Shaping a nanobody against a helix-turn-helix protein

A glutamate sits in a loop just past the end of a helix, offering both its acidic side chain and its backbone for hydrogen bonds. It belongs to our target, a helix-turn-helix protein from the Terrabacteria group, and the binder facing it is a nanobody. All structures and outcomes here are computed, not measured.

The target: MLFGDYIRELRKARELTQDQLSNLTGIKKPYISRLENNHDNPPSEELLIRLAEALEVETYELILKAGKVPEDFKNLIIYDPEVYTFLVKKIKQSK

The starting nanobody, numbered sequentially along its chain: DVQLVESGGGLVQPGGSLRLSCAASESLAGIYNLAWYRQGPGEQRELVAVINRGEDTAYADSVKGRFTISRDNAKNMVYLLMSNLRPEDTAVYYCNRLSRGPWGQGTQVTVSS

The two are predicted to dock like this:
Amino acid sequence: MLFGDYIRELRKARELTQDQLSNLTGIKKPYISRLENNHDNPPSEELLIRLAEALEVETYELILKAGKVPEDFKNLIIYDPEVYTFLVKKIKQSK
Amino acid sequence: DVQLVESGGGLVQPGGSLRLSCAASESLAGIYNLAWYRQGPGEQRELVAVINRGEDTAYADSVKGRFTISRDNAKNMVYLLMSNLRPEDTAVYYCNRLSRGPWGQGTQVTVSS
């Protein structure tokens, strides 16, 4: 399932029109239409957060499903040695 | 799950007004979207209005300009102010989260002369 298809299915599950989703997120309706039709690359993290809140899905999960790494995750990798060590261990185990 | 209890329905003449109330058993501060739905005789339940945590709103076209959803997080209340009521607004009205938890009993609104 492409990312835009996933967003469309979530919106329909919440019984929202594109116009209603636009009003709840502040994202312009033409952009929502392009997103749902897979015309553009997935949205920025800022817009993904707004979408996740309006569609009531986990924010980090939506960002990851869009193929992006949340800024919070990047910061943990950079500044928390336990997270870095864990990830390196997992990478080594996959080899 | 938060428990949501609807009230404020009644019999009203066309052109009249009513305010529906929805009392929550828990703090609304943690609930992002709250909504009113309605189900008329022999009809499917439909979304009427939504309000998010930031108090942005969205409405069904059939009620736009006549209904106003609001929330009071301090009182754990959601309201639907219905103005210029029409016979077509006759329905059982329900409040719920947008992701929909269990439905309450609802509150009957009847618009008839």

That glutamate is the target's Glu56, contacted at the outset by the binder's CDR1 and CDR3 loops, while CDR2 lies against the target's Gln20 and Leu24. Each step alters the template, meaning the best design so far, and is compared with it.

As a variant of the starting template, T57I is a weaker predicted binder. Thr57, in CDR2, only grazes the target's Asn23 and Leu24. With isoleucine there is no reliable docked arrangement, a loss that such faint contacts do not explain.

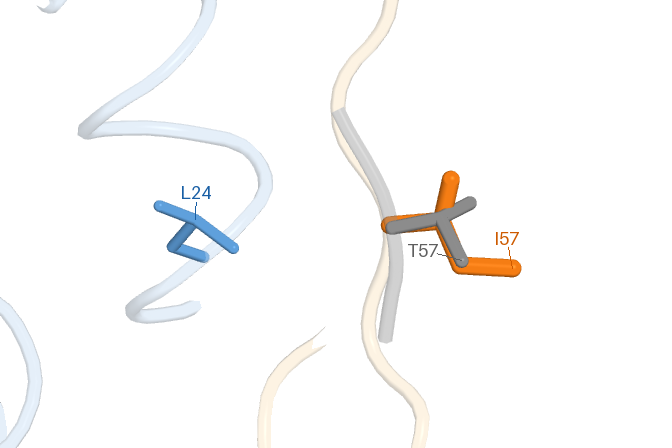
T57I beside the target's Leu24, with the old side chain gray, the new one orange and target residues blue. Only one of the repeated predictions is pictured each time, with dashes for its possible hydrogen bonds; the text counts only contacts that most of the models share.

Introduced together, Y32N, L98Q and S99W impair predicted binding. In the template, Tyr32 of CDR1 rests on the target's Glu53. In CDR3, Leu98 lies against the target's Arg14 and Leu16, and Ser99 hydrogen-bonds to its Glu56. The variant's placement is uncertain, and no single change can be blamed.

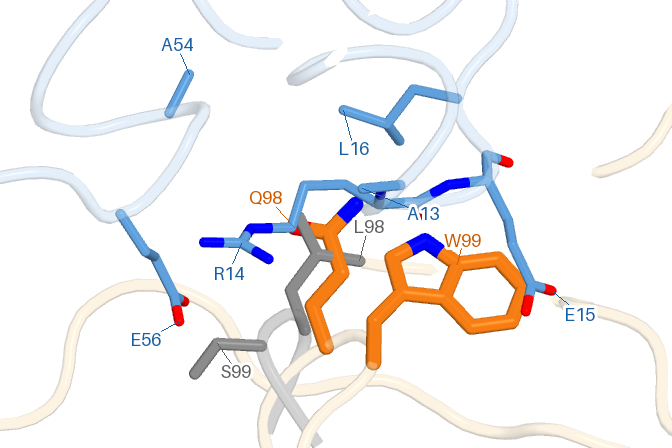
S99W and L98Q laid onto the template's pose, near target residues including Arg14, Leu16 and Glu56.

Next comes S99K, which helps predicted binding and becomes the template. Lysine gives up serine's hydrogen bonds to the target's Glu56 but lies along both that residue and Arg14. Elsewhere, the binder's Arg53 gains a salt bridge to the target's Glu53. A long, positive side chain may suit the acidic Glu56 well enough to offset the like charge of Arg14.

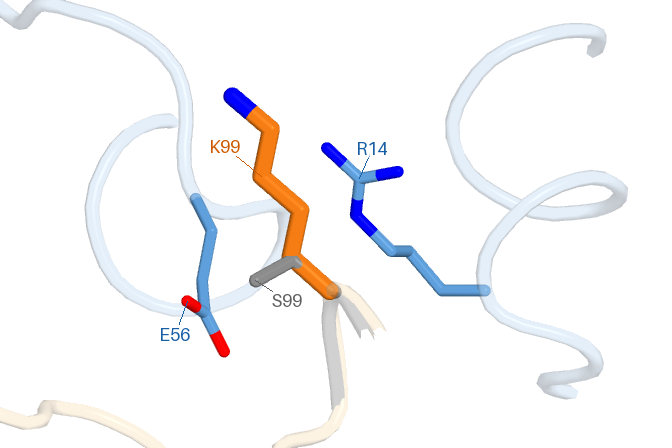
S99K with the target's Arg14 and Glu56.

For N52F, the forecast is that binding worsens sharply. Asn52, in CDR2, hydrogen-bonds to the backbone of the target's Leu24. A phenyl ring cannot make that bond and may be too bulky here, and the variant finds no convincing pose.

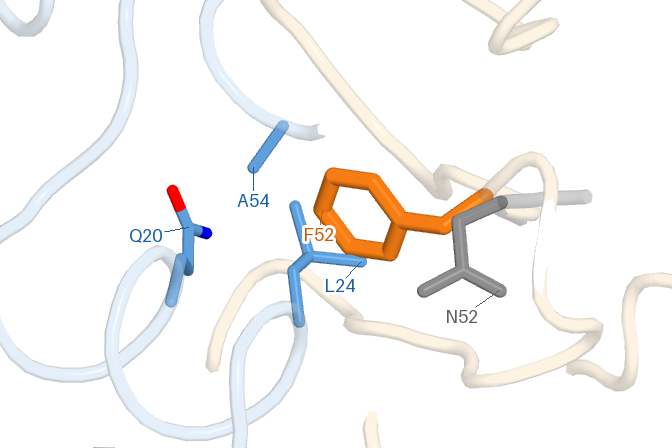
N52F laid onto the template's pose, near the target's Gln20, Leu24 and Ala54.

With V50I in place, the binder is predicted to underperform the template. Val50, in CDR2, touches the target's Leu24, and isoleucine reaches Leu16 as well. Extra hydrophobic contact sounds attractive, but the added carbon may crowd an already close fit.

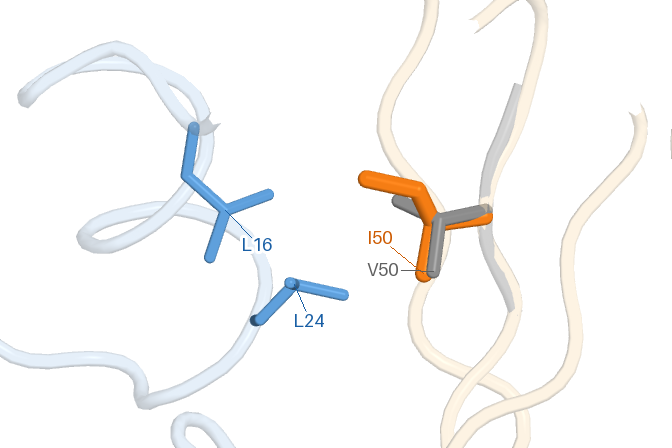
V50I with the target's Leu16 and Leu24.

The variant carrying G30N, E55G and K99A is a far weaker predicted binder, with no dependable pose. The binder's Gly30 in CDR1 and Glu55 in CDR2 have no lasting target contacts, whereas Lys99 leans on the target's Arg14 and Glu56. Losing the lysine is a plausible cause, though this step does not isolate it.

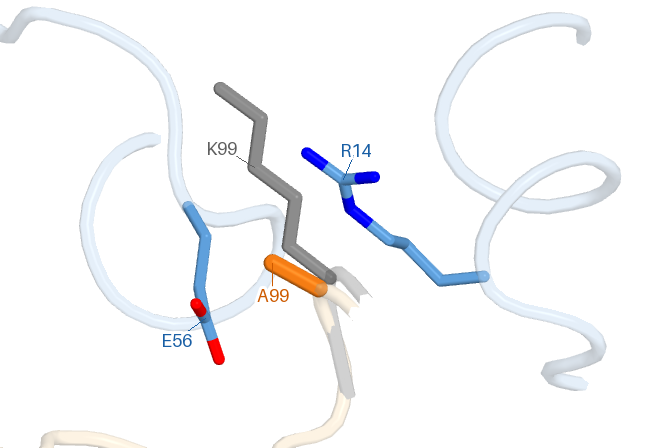
K99A with the target's Arg14 and Glu56.

When Y32N, V50E and L98W go in together, predicted binding is badly impaired and the docking becomes uncertain. The changes remove a ring from beside the target's Glu53, put a charge where valine meets its greasy Leu24, and add bulk near its Arg14 and Leu16. Any of these could contribute.

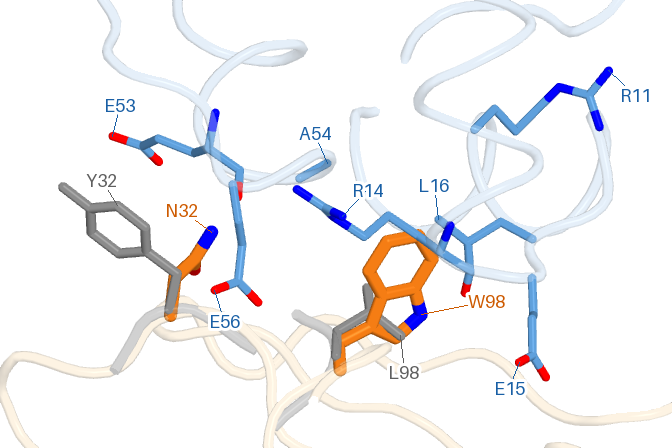
L98W and Y32N laid onto the template's pose, near target residues including Arg14, Leu16 and Glu53.

Testing Y32R shows that it helps computed binding, so it joins the template. Tyrosine simply rests on the target's Glu53. Arginine forms a salt bridge with that residue, lies against Glu56, and hydrogen-bonds to the backbone of the target's Ala52 and Val57. Its positive charge and hydrogen-bond donors seem well matched to this acidic helix end.

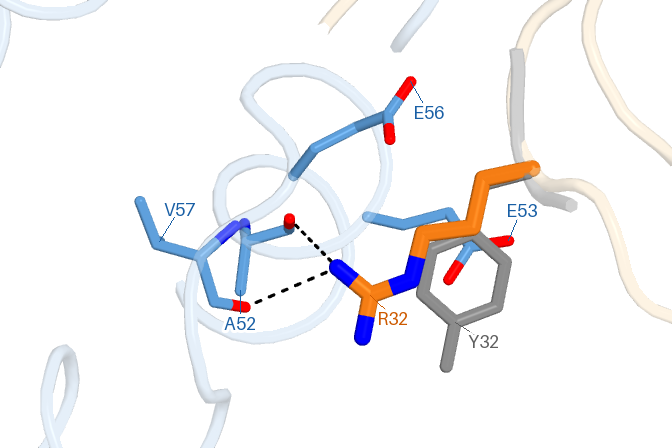
Y32R with the target's Ala52, Glu53, Glu56 and Val57.

In the case of K99T, modelled binding worsens greatly, and no trustworthy pose emerges. Threonine is short, branched and neutral, so it probably cannot span the target's Arg14 and Glu56 as lysine does.

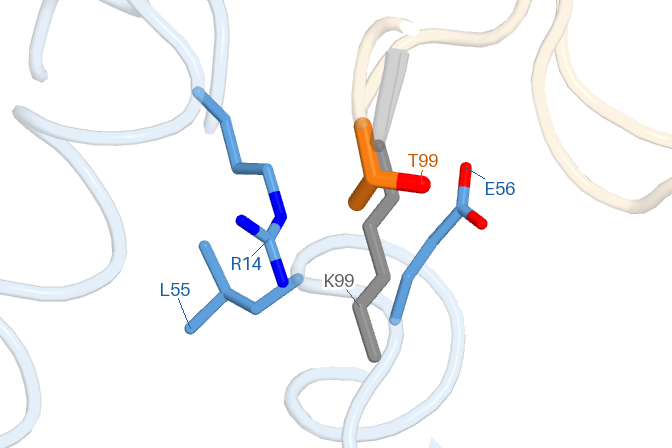
K99T laid onto the template's pose, near the target's Arg14, Leu55 and Glu56.

With R100K, the binder is expected to outbind the template, and the change is kept. Both arginine and lysine at this CDR3 position form a salt bridge with the target's Glu15, so the contacts leave the gain unexplained.

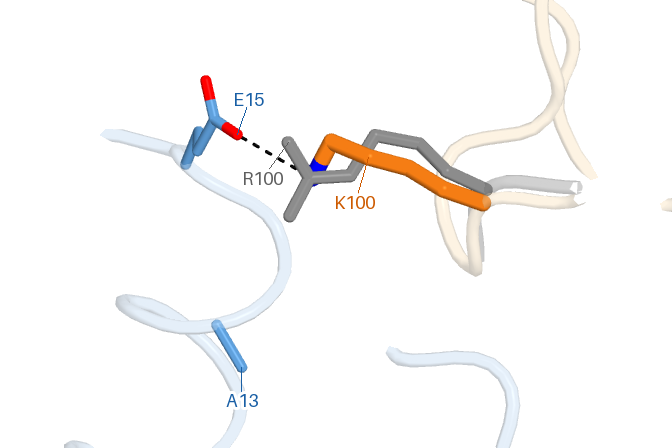
R100K with the target's Ala13 and Glu15.

Combining E55G, D56P and L98I gives a stronger predicted binder, and all three carry forward. The binder's position 55 still has no stable contact. Its Asp56, in CDR2, only brushes the target's Asn23 and Leu24, whereas proline settles against Leu24. Ile98 keeps leucine's contact with the target's Arg14 but trades Leu16 for Glu56.

Nearby, the binder's Asn52 switches its hydrogen bond from the target's Leu24 backbone to Glu53, and its Asn33 regains a backbone hydrogen bond to the target's Glu56. Shedding acidic residues near an acidic surface may help, but the credit cannot be divided among the changes.

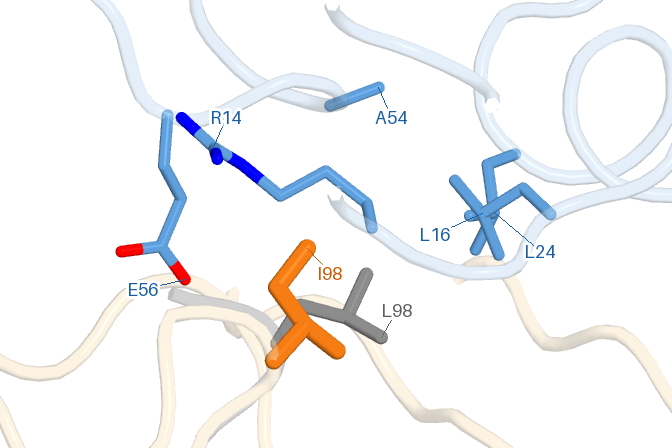
L98I with the target's Arg14, Leu16, Leu24, Ala54 and Glu56.

Introducing N33K severely impairs predicted binding. Asn33, in CDR1, hydrogen-bonds to the backbone of the target's Glu53 and Ala54, and uses both its side chain and its backbone to bond with Glu56. Lysine yields no credible pose despite the acidic surroundings, which suggests that geometry matters more than charge here.

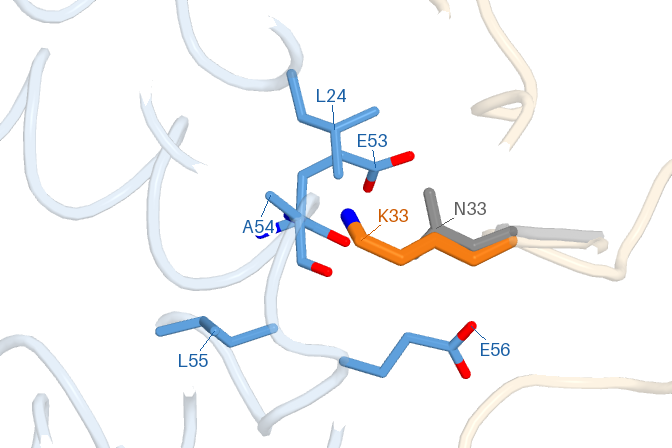
N33K laid onto the template's pose, near target residues including Glu53, Ala54 and Glu56.

At the same position, N33S hurts predicted binding considerably. Serine makes only glancing contact with the target's Glu53, Ala54 and Glu56. The binder's Asn52 also loses its bond to the target's Glu53, and its Ile98 shifts from Glu56 to Leu16. With both a longer and a shorter polar residue faring poorly, asparagine's amide seems to have the reach and shape this spot needs.

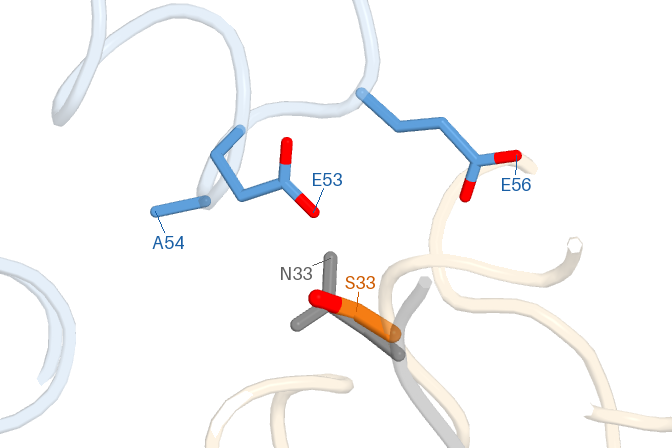
N33S with the target's Glu53, Ala54 and Glu56.

For P56K, predicted binding worsens. Lysine still touches the target's Leu24, but the binder's Asn52 swings from the target's Glu53 back to the Leu24 backbone, and its Asn33 sits less snugly against the target's Glu56. Proline's rigidity may help hold CDR2 in a useful shape.

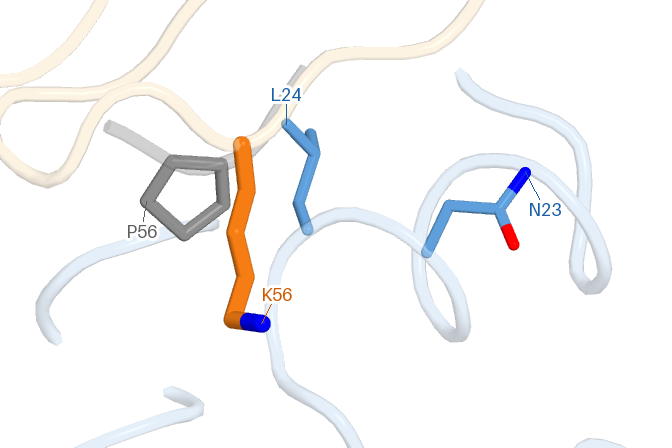
P56K with the target's Asn23 and Leu24.

With R53K, P56V and K99Y in place, the binder is predicted to fall far short of the template, and its position on the target is unclear. The changes disturb Arg53's salt bridge to the target's Glu53, Pro56's contact with its Leu24, and Lys99's contacts with its Arg14 and Glu56. Their effects cannot be separated.

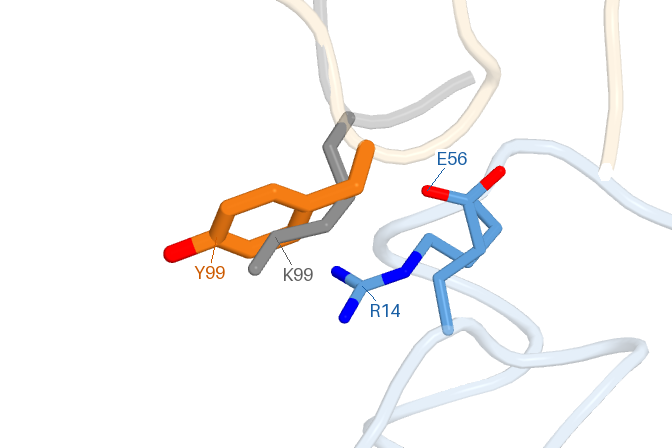
K99Y with the target's Arg14 and Glu56.

As a variant of the template, the reversion R32Y is a much weaker predicted binder. Tyrosine lies against the target's Glu53 and Glu56, but arginine's salt bridge and its bonds to the target backbone disappear, as does the bond from the binder's Asn52 to the target's Glu53. Filling the space is evidently not enough without the polar interactions.

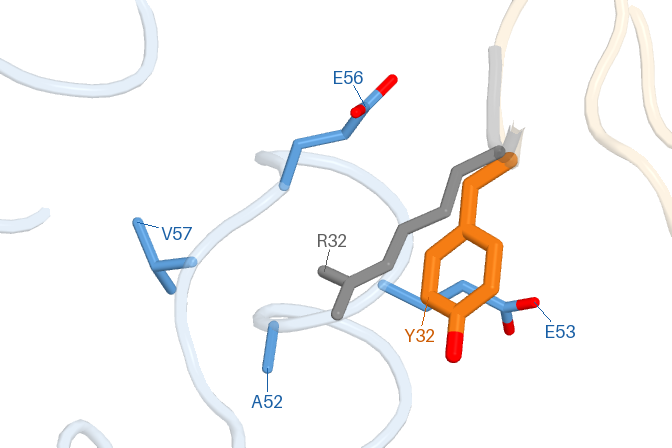
R32Y with the target's Ala52, Glu53, Glu56 and Val57.

When introduced, V50T impairs modelled binding. Threonine still touches the target's Leu24, and the binder's Ile98 picks up contact with the target's Leu16. Threonine has nearly the shape of valine, so the likely cost is a polar hydroxyl against a hydrophobic side chain.

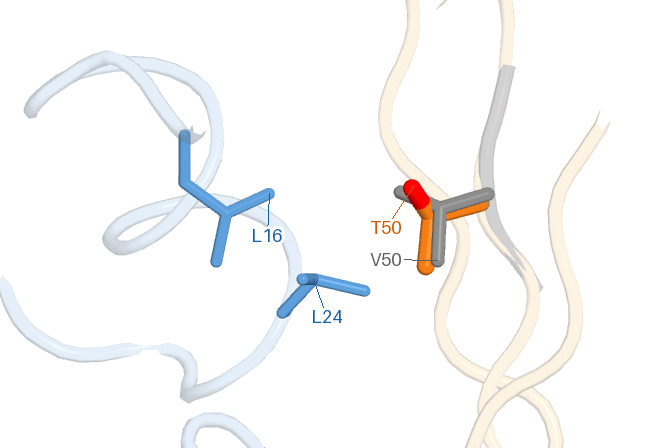
V50T with the target's Leu16 and Leu24.

The best design carries Y32R, E55G, D56P, L98I, S99K and R100K. It has a confidently modelled interface and is predicted to bind far better than the starting nanobody.

Its sequence: DVQLVESGGGLVQPGGSLRLSCAASESLAGIRNLAWYRQGPGEQRELVAVINRGGPTAYADSVKGRFTISRDNAKNMVYLLMSNLRPEDTAVYYCNRIKKGPWGQGTQVTVSS

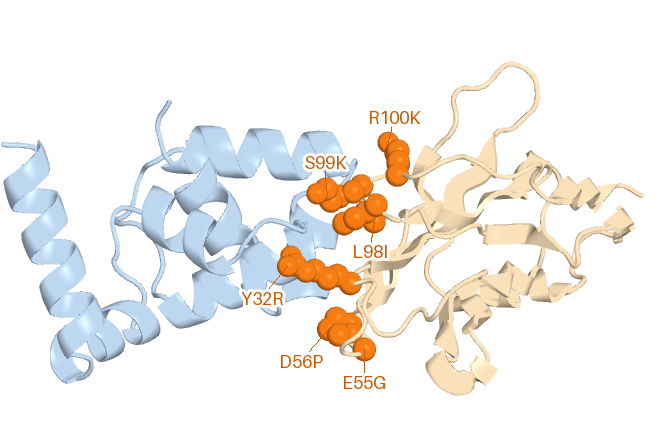
The whole final complex, with the target pale blue, the binder pale orange and side chains that differ from the start as orange spheres.

For this target, the predictions favor positive charge and well-placed hydrogen bonds around the stretch from Ala52 to Val57. The binder's Arg32 and Asn33 carry that region by engaging both acidic side chains and backbone, supported by its Asn52 and Arg53 at the target's Glu53. In CDR3, the predictions favor Lys99, alongside Ile98, across the target's Arg14 and Glu56, and Lys100 opposite its Glu15.

The target's Leu24 appears to want compact nonpolar partners, supplied by the binder's Val50, Pro56 and Ala58. The binder's Tyr59 backbone bond to the target's Gln20 and its Lys64 salt bridge to Asp19 complete the interface, though neither is tested, and its Asp61 remains near the like charge of Asp19.

On the binder, the predictions argue against replacing Asn33 or Arg32, enlarging Val50 or making it polar, and putting phenylalanine at 52, isoleucine at 57 or a short side chain at 99. Positive charge is favored only in particular places, since lysine at either 33 or 56 lowers predicted binding.